# Replacing residues in an antibody Fv against cytochrome C biogenesis protein CcdA

The target, CcdA from the Parcubacteria group (possibly a single domain): MVSLYITCKNLEEGEKIGEAVMNIRAAGCINMFPTQSVWRNDETDSLEKHEEVVLIVKTLESKVQEIEDLVRKVGSYKAPCIASLTVSRINREYKEWLGRVVV

The starting Fv, numbered sequentially along each chain: VH: EVQLVQSGAEVKKPGASVKVSCKASGYDFEIFNIHWVRQAPGQGLEWIGYIVLIIDKPTYRRKFQGRVTMTADTSTSTVYMELSSLRSEDTAVYYCARYRGLFKKNKTDYWGQGTLVTVSS VL: DVQVTQSPSSLSASVGDRVTITCRSSQSIKSFRGKVSLSWYLHKPGKAPQLLIYEASKRASGVPDRFSGSGSGTDFTLTISSLQPEDFATYYCQQDDAGTATFGQGTKVEIK

In silico complex, binder last:
């Protein structure tokens, strides 16, 4: 099992990505929540604050590339954050369920 | 607004094929799947299959496997359903549909107007 | 394939009547976290089908509150609390089983 940490522009974009990922049966669960991001703009050397949306995508390692390609296709960011977080341990019933719903 | 506009009525002979088009507008075409459903005269609704547009992958009801082909043209936002080896029992109104999505603004279906296909000698 | 059977096949009713339609699945429709993949549609001749209820009990966008759905397992019910002139139509339940959809045979609601 892996959790993909994905940031996107806003809720509307997060919903589009979520719809697309679930429609290809690539994930069992997607959590979405608003966040604030602080980052340094390397062109202006200034700090910027943005409101963003985080998606946590519960999936299998075999689906990571397909989801990444989909996020690049659907999302608006030129260089989106798509980080694979390895899950070292998960409860058995959730792992078994995830293996049944991800195709 | 979301619209699905289908091609016009067709008359075919047994053994021929028919290809029905479904042009989508008003939304991000590839995000949603397109389903095909038919209704023969005096019968209920019958699901034929669907296509997952984002990966261009169709799935067909077993009854139609081998006779139906669903394709899409992203450049024209159009889905096609082709049914081959037509029989009189295939006479029906054929619908394309975008089923409801996961989120509140997508919590309804959108259906094409239907295409009458008549198979007669 | 899962079979779904509606009852009755047809009924006659007057404007203002309470109407109940049942749908029975040949196999228990499994829920996951309380979600049940059963929908109800309204269909009139010459028009496309219209989604009324999804997940057994949730009204689709724009559907009047006189329409309600209930049920679990194998038995599901659509209720129209006060029939309106526009409600004379054929009603279908639909079950989604791992991406494959199955419609019931339909229930025709006719003016008495």
């Amino acid at each position: 099992m892996v959790s993909l940490y994905i940031t996107c522009k806003n809720l509307e974009e997060g919903e589009k990505i979520g719809e697309a990922v679930m429609n290809i049966r690539a994930a069992g669960c997607i959590n979405m929540f608003p966040t604030q991001s602080v980052w340094r703009n390397d062109e202006t050397d200034s700090l910027e604050k943005h409101e963003e949306v985080v998606l946590i995508v519960k999936t299998l390692e075999s689906k990571v590339q397909e989801i990444e390609d989909l996020v690049r296709k659907v999302g608006s960011y030129k260089a989106p954050c798509i980080a694979s977080l390895t899950v070292s341990r998960i409860n058995r019933e959730y792992k078994e369920w995830l293996g049944r719903v991800v195709v | 607004e979301v619209q699905l506009v289908q091609s016009g009525a067709e008359v075919k002979k047994p053994g021929a094929s028919v290809k029905v088009s479904c042009k989508a507008s008003g939304y991000d075409f590839e995000i949603f799947n397109i389903h095909w459903v038919r209704q023969a005269p005096g019968q209920g609704l019958e699901w034929i299959g669907y296509i997952v547009l984002i990966i261009d992958k169709p799935t067909y009801r077993r009854k139609f496997q081998g006779r139906v082909t669903m394709t899409a043209d992203t450049s024209t936002s159009t889905v096609y359903m082709e049914l081959s080896s037509l029989r009189s029992e295939d006479t029906a109104v054929y619908y394309c549909a975008r089923y409801r999505g996961l989120f509140k603004k997508n919590k309804t279906d959108y259906w094409g107007q239907g295409t009458l296909v008549t198979v007669s000698s | 394939d899962v079979q779904v059977t509606q009852s009755p096949s047809s009924l006659s009713a007057s404007v203002g009547d309470r109407v109940t339609i049942t749908c029975r699945s040949s196999q228990s429709i499994k829920s996951f976290r309380g979600k049940v993949s059963l929908s109800w549609y309204l269909h009139k001749p010459g028009k496309a089908p219209q989604l009324l209820i999804y997940e057994a009990s949730k009204r689709a966008s724009g559907v009047p509150d006189r329409f309600s759905g209930s049920g679990s397992g194998t038995d599901f019910t659509l209720t129209i609390s006060s029939l309106q002139p526009e409600d004379f139509a054929t009603y279908y339940c639909q079950q989604d089983d791992a991406g494959t959809a199955t419609f019931g045979q339909g229930t025709k609601v006719e003016i008495k």

Every structure and binding outcome here was predicted by computation, and none was measured.

## Heavy V52P

Heavy V52, in CDR-H2, rested against target I24. Versus the starting design, the V52P variant was probably the stronger binder, and it became the current lead.

Proline kept that contact. Heavy N33 and F103 gained hydrogen bonds to target N23 and E19, respectively, while heavy K105 lost its salt bridge to target E12. The rigid ring may have steadied the loop in a useful shape.

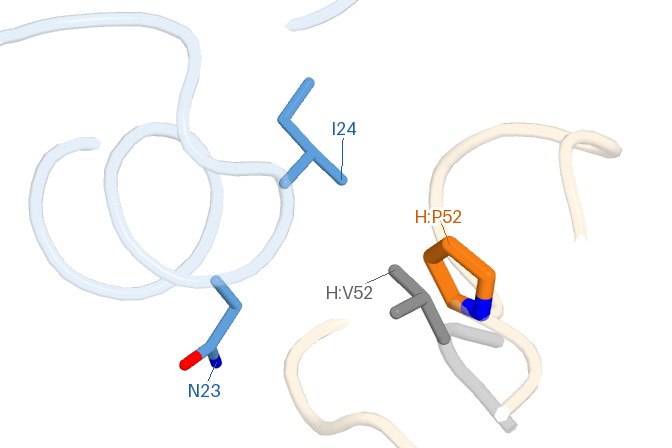
Heavy V52P beside target N23 and I24, with the old side chain gray, the new one orange and target residues blue. Each close-up shows one of several predicted models, with close polar atoms joined by dashes; the text follows the consensus of the predictions, so the two can differ.

## Heavy I31W

Heavy I31, in CDR-H1, sat against target E19, A20 and V74, and its backbone hydrogen-bonded to target N23. When I31W was modeled, the complex was greatly destabilized, so isoleucine stayed.

The tryptophan could not be placed reliably. Its double ring was probably too large for this site.

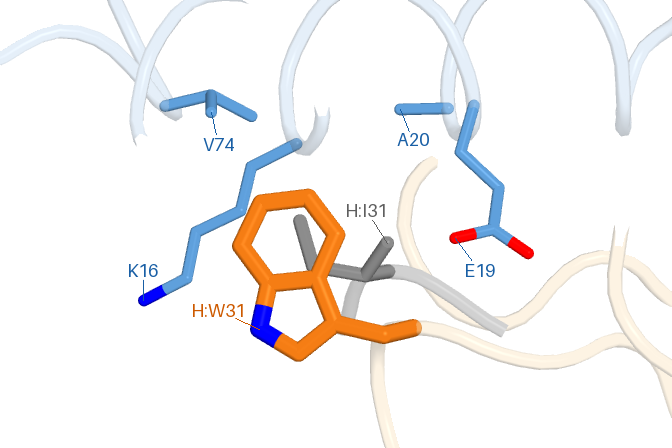
Heavy I31W with target K16, E19, A20 and V74.

## Heavy K57R and N106K, light A98L

Heavy K57 formed a salt bridge with target E66, heavy N106 had no lasting contact, and light A98 grazed target R25 and V103. With all three replaced, predicted binding stayed put, and the current lead was kept.

Arginine preserved the bridge but approached the similarly charged target K63. Light L98 reached target V101, while heavy L102 lost its packing. Gains and losses may have canceled.

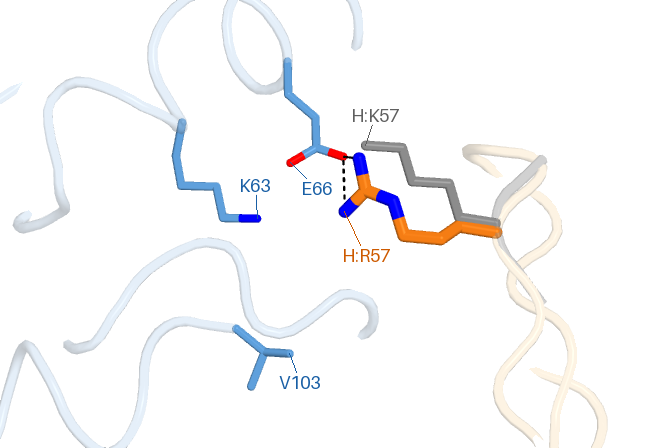
Heavy K57R with target K63, E66 and V103.

## Heavy I54V and K57E, light G99A

In CDR-H2, heavy I54 touched target I24, L70, K73 and V74, and heavy K57 paired with target E66. Light G99 brushed target R25. The expected effect of these replacements on affinity was detrimental, and they were dropped.

Valine packed against only target I24 and L70, and the alanine found no steady partner. Glutamate turned attraction to target E66 into repulsion, a plausible cause that was not tested alone.

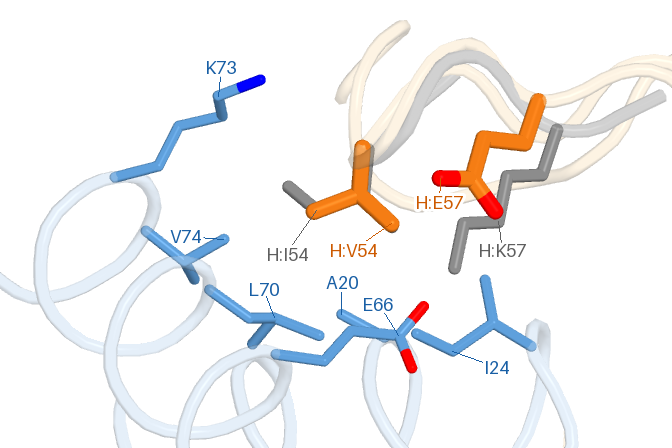
Heavy I54V and K57E with target I24, E66, L70, K73 and V74.

## Heavy E30L, L53P and G101S

Heavy E30 only skimmed target K73, heavy L53 made no steady contact, and heavy G101, in CDR-H3, scarcely reached target E19. With the replacements in place, predicted binding was stronger than for the current lead, and all three were carried forward.

Serine hydrogen-bonded to target E19, while neither other new residue held a contact. Heavy I31 gained packing on target K16, though heavy I54 and L102 lost some. A hydroxyl suits a carboxylate, but the proline may also have helped by shaping CDR-H2.

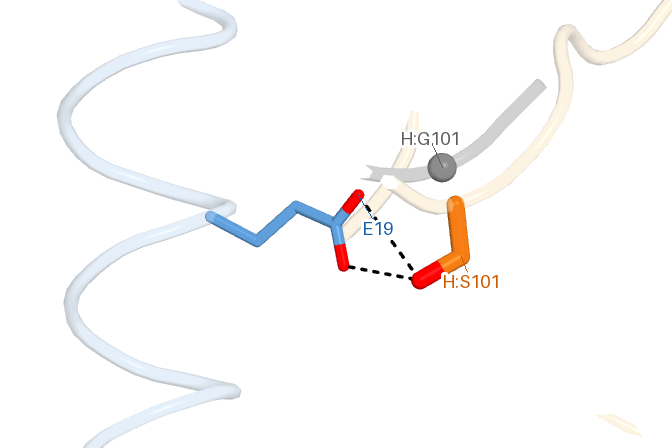
Heavy G101S with target E19.

## Heavy I31V, I55K and K57R

Heavy I31 touched target K16, E19, A20 and V74, heavy I55 lay against target I24 and E66, and heavy K57 bridged to that same glutamate. Versus the current lead, this variant was probably an equally good binder, and it was not adopted.

Valine lost target V74. The new lysine took over the salt bridge, close to the positive target K63, while arginine disengaged. Moving the bridge apparently brought no net gain.

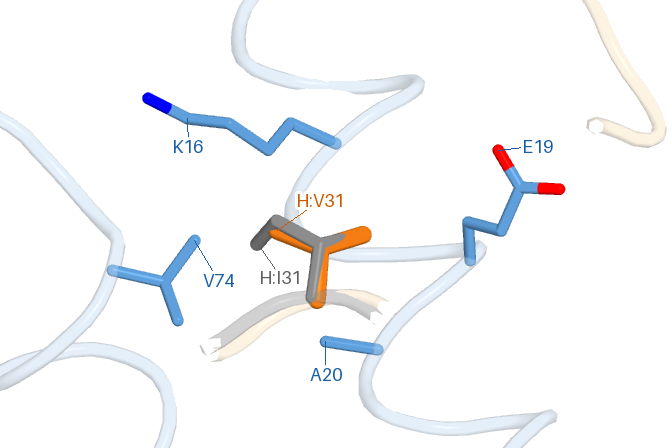
Heavy I31V with target K16, E19, A20 and V74.

## Heavy P53L, light I29V and K35R

Neither heavy P53 nor the CDR-L1 residues light I29 and K35 touched the target consistently. When their replacements were modeled, the complex was destabilized, and the current lead stood.

The new residues made no steady contact either, and interactions were even gained elsewhere, so contacts did not explain the result. Losing proline may have loosened CDR-H2.

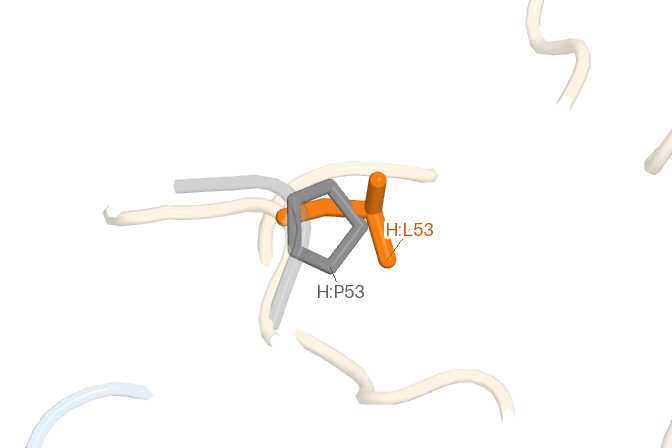
Heavy P53L, with no target residue near enough to draw.

## Heavy L30E and F32N, light K30W

Heavy F32 leaned on target E19, whereas heavy L30 and light K30 had no regular partners. Predicted binding went down with these replacements, and none was kept.

Tryptophan reached target W97 and R100, but asparagine hardly met the target, and neighboring heavy I31 lost its packing on target E19 and V74. Weakened CDR-H1 packing probably outweighed the light chain's gains.

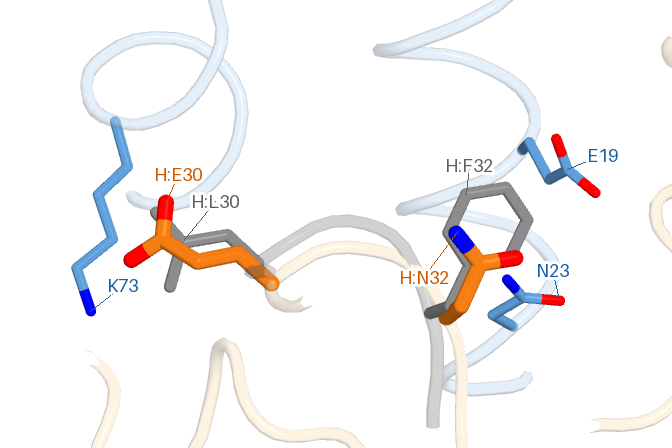
Heavy F32N and L30E with target E19, N23 and K73.

## Heavy I54W and F103R, light G99E

Heavy I54 contacted target L70 and K73, heavy F103 covered target E15, E19 and M32, and light G99 grazed target R25. The computed effect on affinity was severely detrimental, and the variant was discarded.

Tryptophan touched more residues but lost the backbone hydrogen bond to target K73. Arginine formed a salt bridge with target E19 but gave up target M32. Extra bulk and charge seemed poor substitutes for the original fit, although no single replacement could be blamed.

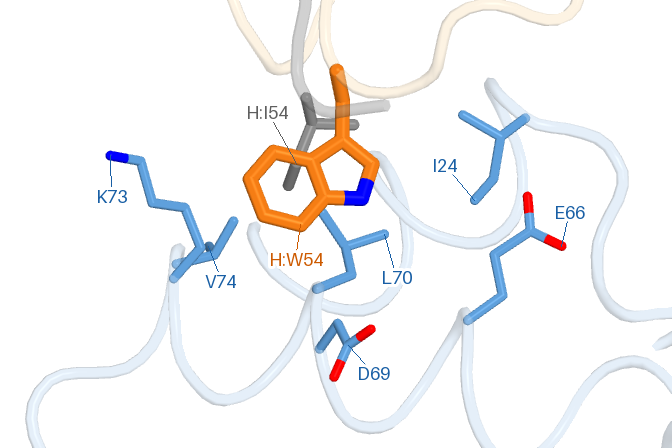
Heavy I54W with target I24, D69, L70 and K73.

## Heavy S101M

Heavy S101 hydrogen-bonded to target E19. With S101M in place, modeled binding was far weaker than for the current lead, so serine remained.

Methionine made only glancing contact with the glutamate, and new packing by heavy L102 and F103 did not compensate. This lone replacement suggested that the position needed serine's hydroxyl, its small size, or both.

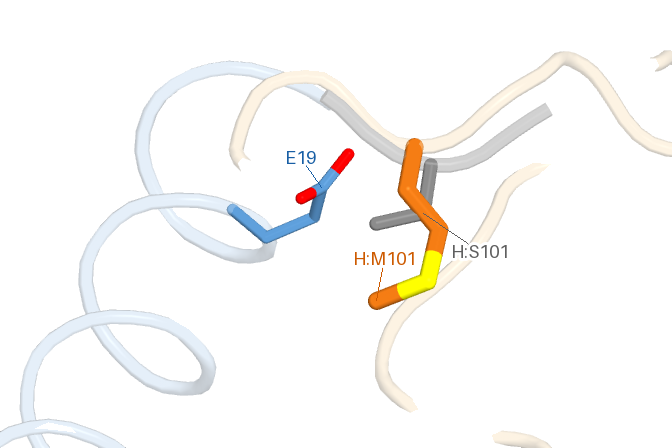
Heavy S101M with target E19.

## Heavy P52S and S101K, light F32V

Heavy P52 rested on target I24, heavy S101 bonded to target E19, and light F32 lay against target W97. This variant was probably a weaker binder than the current lead and was set aside.

Valine kept its contact, but heavy S52 barely reached the target. Lysine formed no salt bridge with target E19, a reminder that opposite charges also need suitable geometry. The lost packing and hydrogen bond may both have mattered.

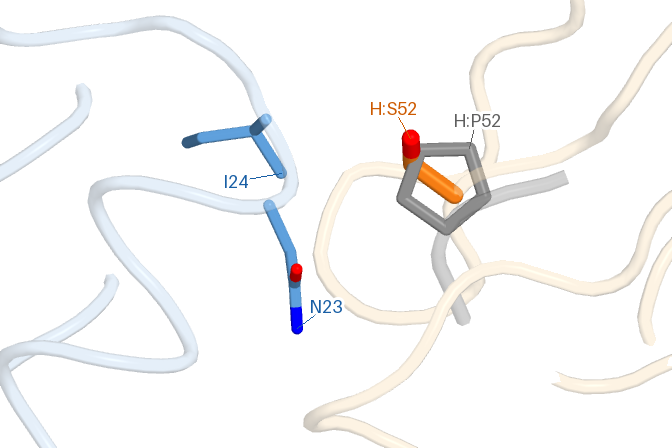
Heavy P52S with target N23 and I24.

## Heavy L102D

Heavy L102, in CDR-H3, hydrogen-bonded through its backbone to target E19. Modeling L102D destabilized the complex, and leucine was retained.

The backbone bond disappeared. A negative side chain was probably unwelcome so near the target's glutamate.

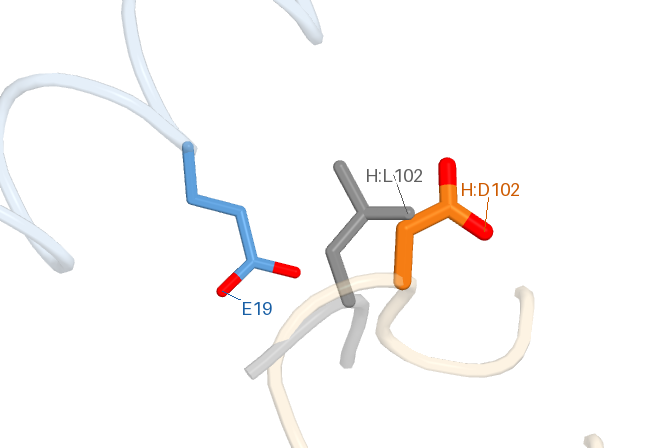
Heavy L102D with target E19.

## Heavy I31V, I54V and I55N

Heavy I31 touched target K16, E19, A20 and V74, heavy I54 met target L70 and K73, and heavy I55 lay on target I24 and E66. Predicted binding went up, and this variant became the current lead.

Both valines kept their backbone hydrogen bonds, although heavy V31 let go of target A20 and V74. Asparagine traded packing for a hydrogen bond to target E66, and heavy L30 settled against target K73. The amide was a plausible contributor, since each valine had appeared earlier in a variant that brought no gain, but its effect was not isolated.

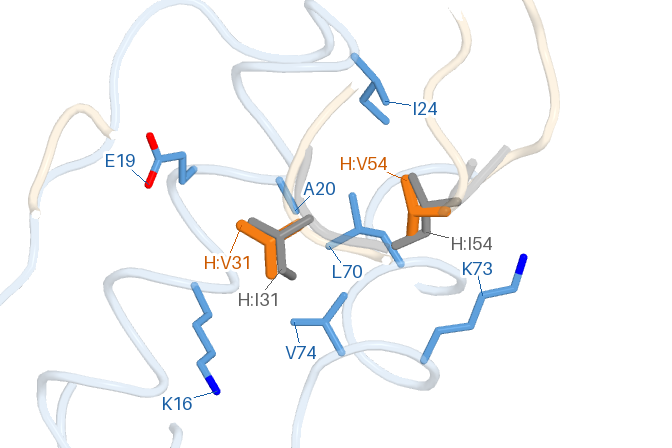
Heavy I31V and I54V with target K16, E19, A20, L70, K73 and V74.

## Heavy F32M

Heavy F32, in CDR-H1, pressed against target E19. No effect on affinity was expected from F32M, and phenylalanine stayed.

Methionine made the same contact, suggesting that a sizable nonpolar side chain sufficed without an aromatic ring.

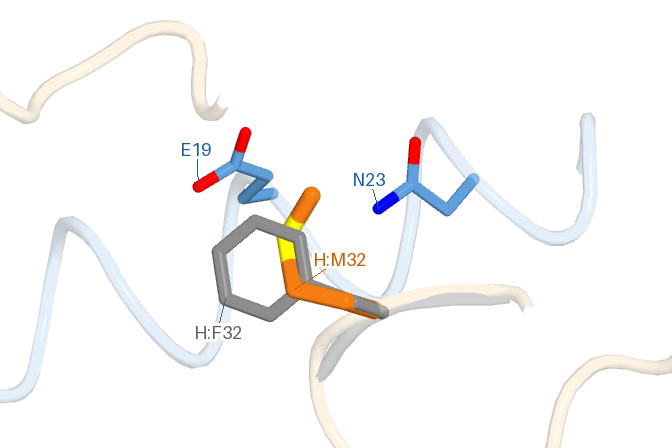
Heavy F32M with target E19 and N23.

## Light F32Y

Light F32, in CDR-L1, sat against target W97. With F32Y in place, computed binding was about the same as for the current lead, which was kept.

Tyrosine preserved the aromatic packing, and its hydroxyl apparently added nothing useful.

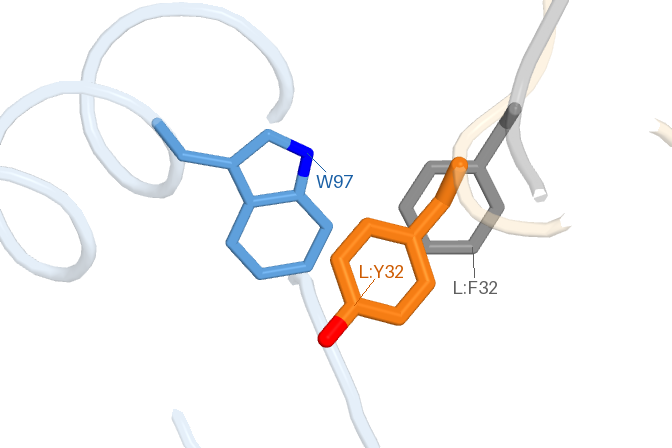
Light F32Y with target W97.

## Heavy L30I and L102D, light G99N

Heavy L30 touched target K73, the heavy L102 backbone bonded to target E19, and light G99 brushed target R25. Versus the current lead, this variant was probably the weaker binder, and it was dropped.

Isoleucine kept its contact and asparagine stayed marginal, while heavy F103 lost target E15. Aspartate retained the backbone bond this time, so its charge or the loss of leucine's bulk fitted both L102D results better than a broken bond did.

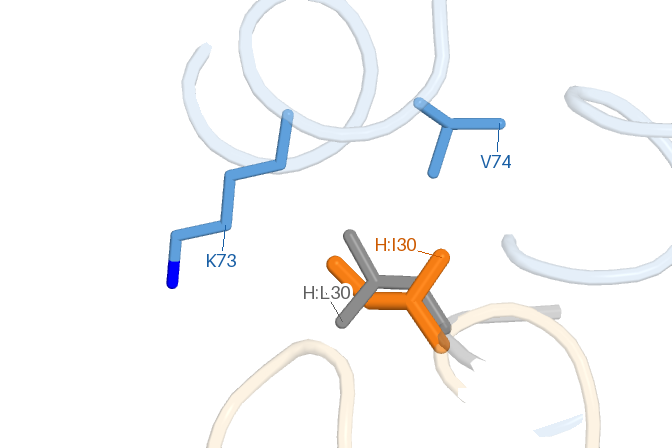
Heavy L30I with target K73 and V74.

## Heavy S101E and F103L, light G99D

Heavy S101 bonded to target E19, heavy F103 spanned target E15, E19 and M32, and light G99 skimmed target R25. When these replacements were modeled, the complex was destabilized, and none was adopted.

Glutamate put a like charge beside target E19. Leucine bonded to that residue through its backbone but packed only on target E15, and aspartate remained peripheral. Repulsion and reduced packing probably both contributed.

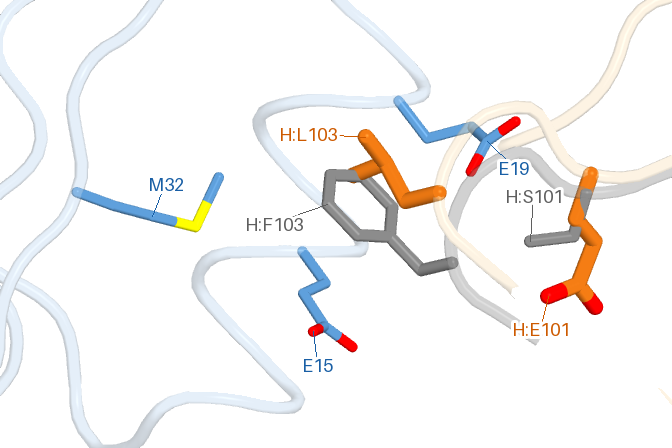
Heavy F103L and S101E with target E15, E19 and M32.

## The resulting design and what the predictions favored

The best design carried heavy E30L, I31V, V52P, L53P, I54V, I55N and G101S, with the light chain unchanged. It was predicted to bind far better than the start, through a confidently modeled interface.

Its sequence: VH: EVQLVQSGAEVKKPGASVKVSCKASGYDFLVFNIHWVRQAPGQGLEWIGYIPPVNDKPTYRRKFQGRVTMTADTSTSTVYMELSSLRSEDTAVYYCARYRSLFKKNKTDYWGQGTLVTVSS VL: DVQVTQSPSSLSASVGDRVTITCRSSQSIKSFRGKVSLSWYLHKPGKAPQLLIYEASKRASGVPDRFSGSGSGTDFTLTISSLQPEDFATYYCQQDDAGTATFGQGTKVEIK

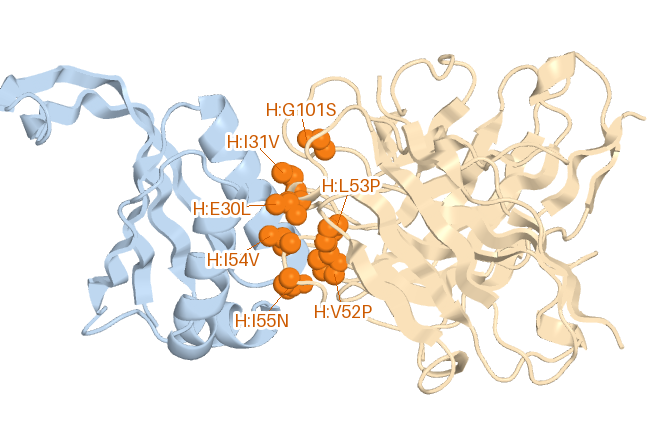
The final complex, with the target pale blue, the binder pale orange and side chains that differ from the start as orange spheres.

The predictions favored surrounding target E19 with uncharged partners: a small hydroxyl at heavy 101, the backbone of heavy L102, and nonpolar side chains at heavy 31, 32 and 103. Valine or isoleucine suited heavy 31, and phenylalanine or methionine suited heavy 32. Of the residues tried at heavy 103, only phenylalanine reached target M32.

Along target I24, L70 and K73, they favored a compact, probably stiff CDR-H2, with prolines at heavy 52 and 53 and a modest aliphatic residue at heavy 54. Heavy N55 offered an amide to target E66. Of these choices, only heavy P52 was tested alone. Heavy D28 paired with target K16, heavy N33 and the heavy V31 backbone held target N23, and either phenylalanine or tyrosine at light 32 covered target W97.

The predictions argued against tryptophan at heavy 31, long side chains at heavy 101 and aspartate at heavy 102. Combined replacements also cast doubt on great bulk at heavy 54 and on an acid facing target E66. Overall, they rewarded close fit and well-placed hydrogen bonds more than added size or charge.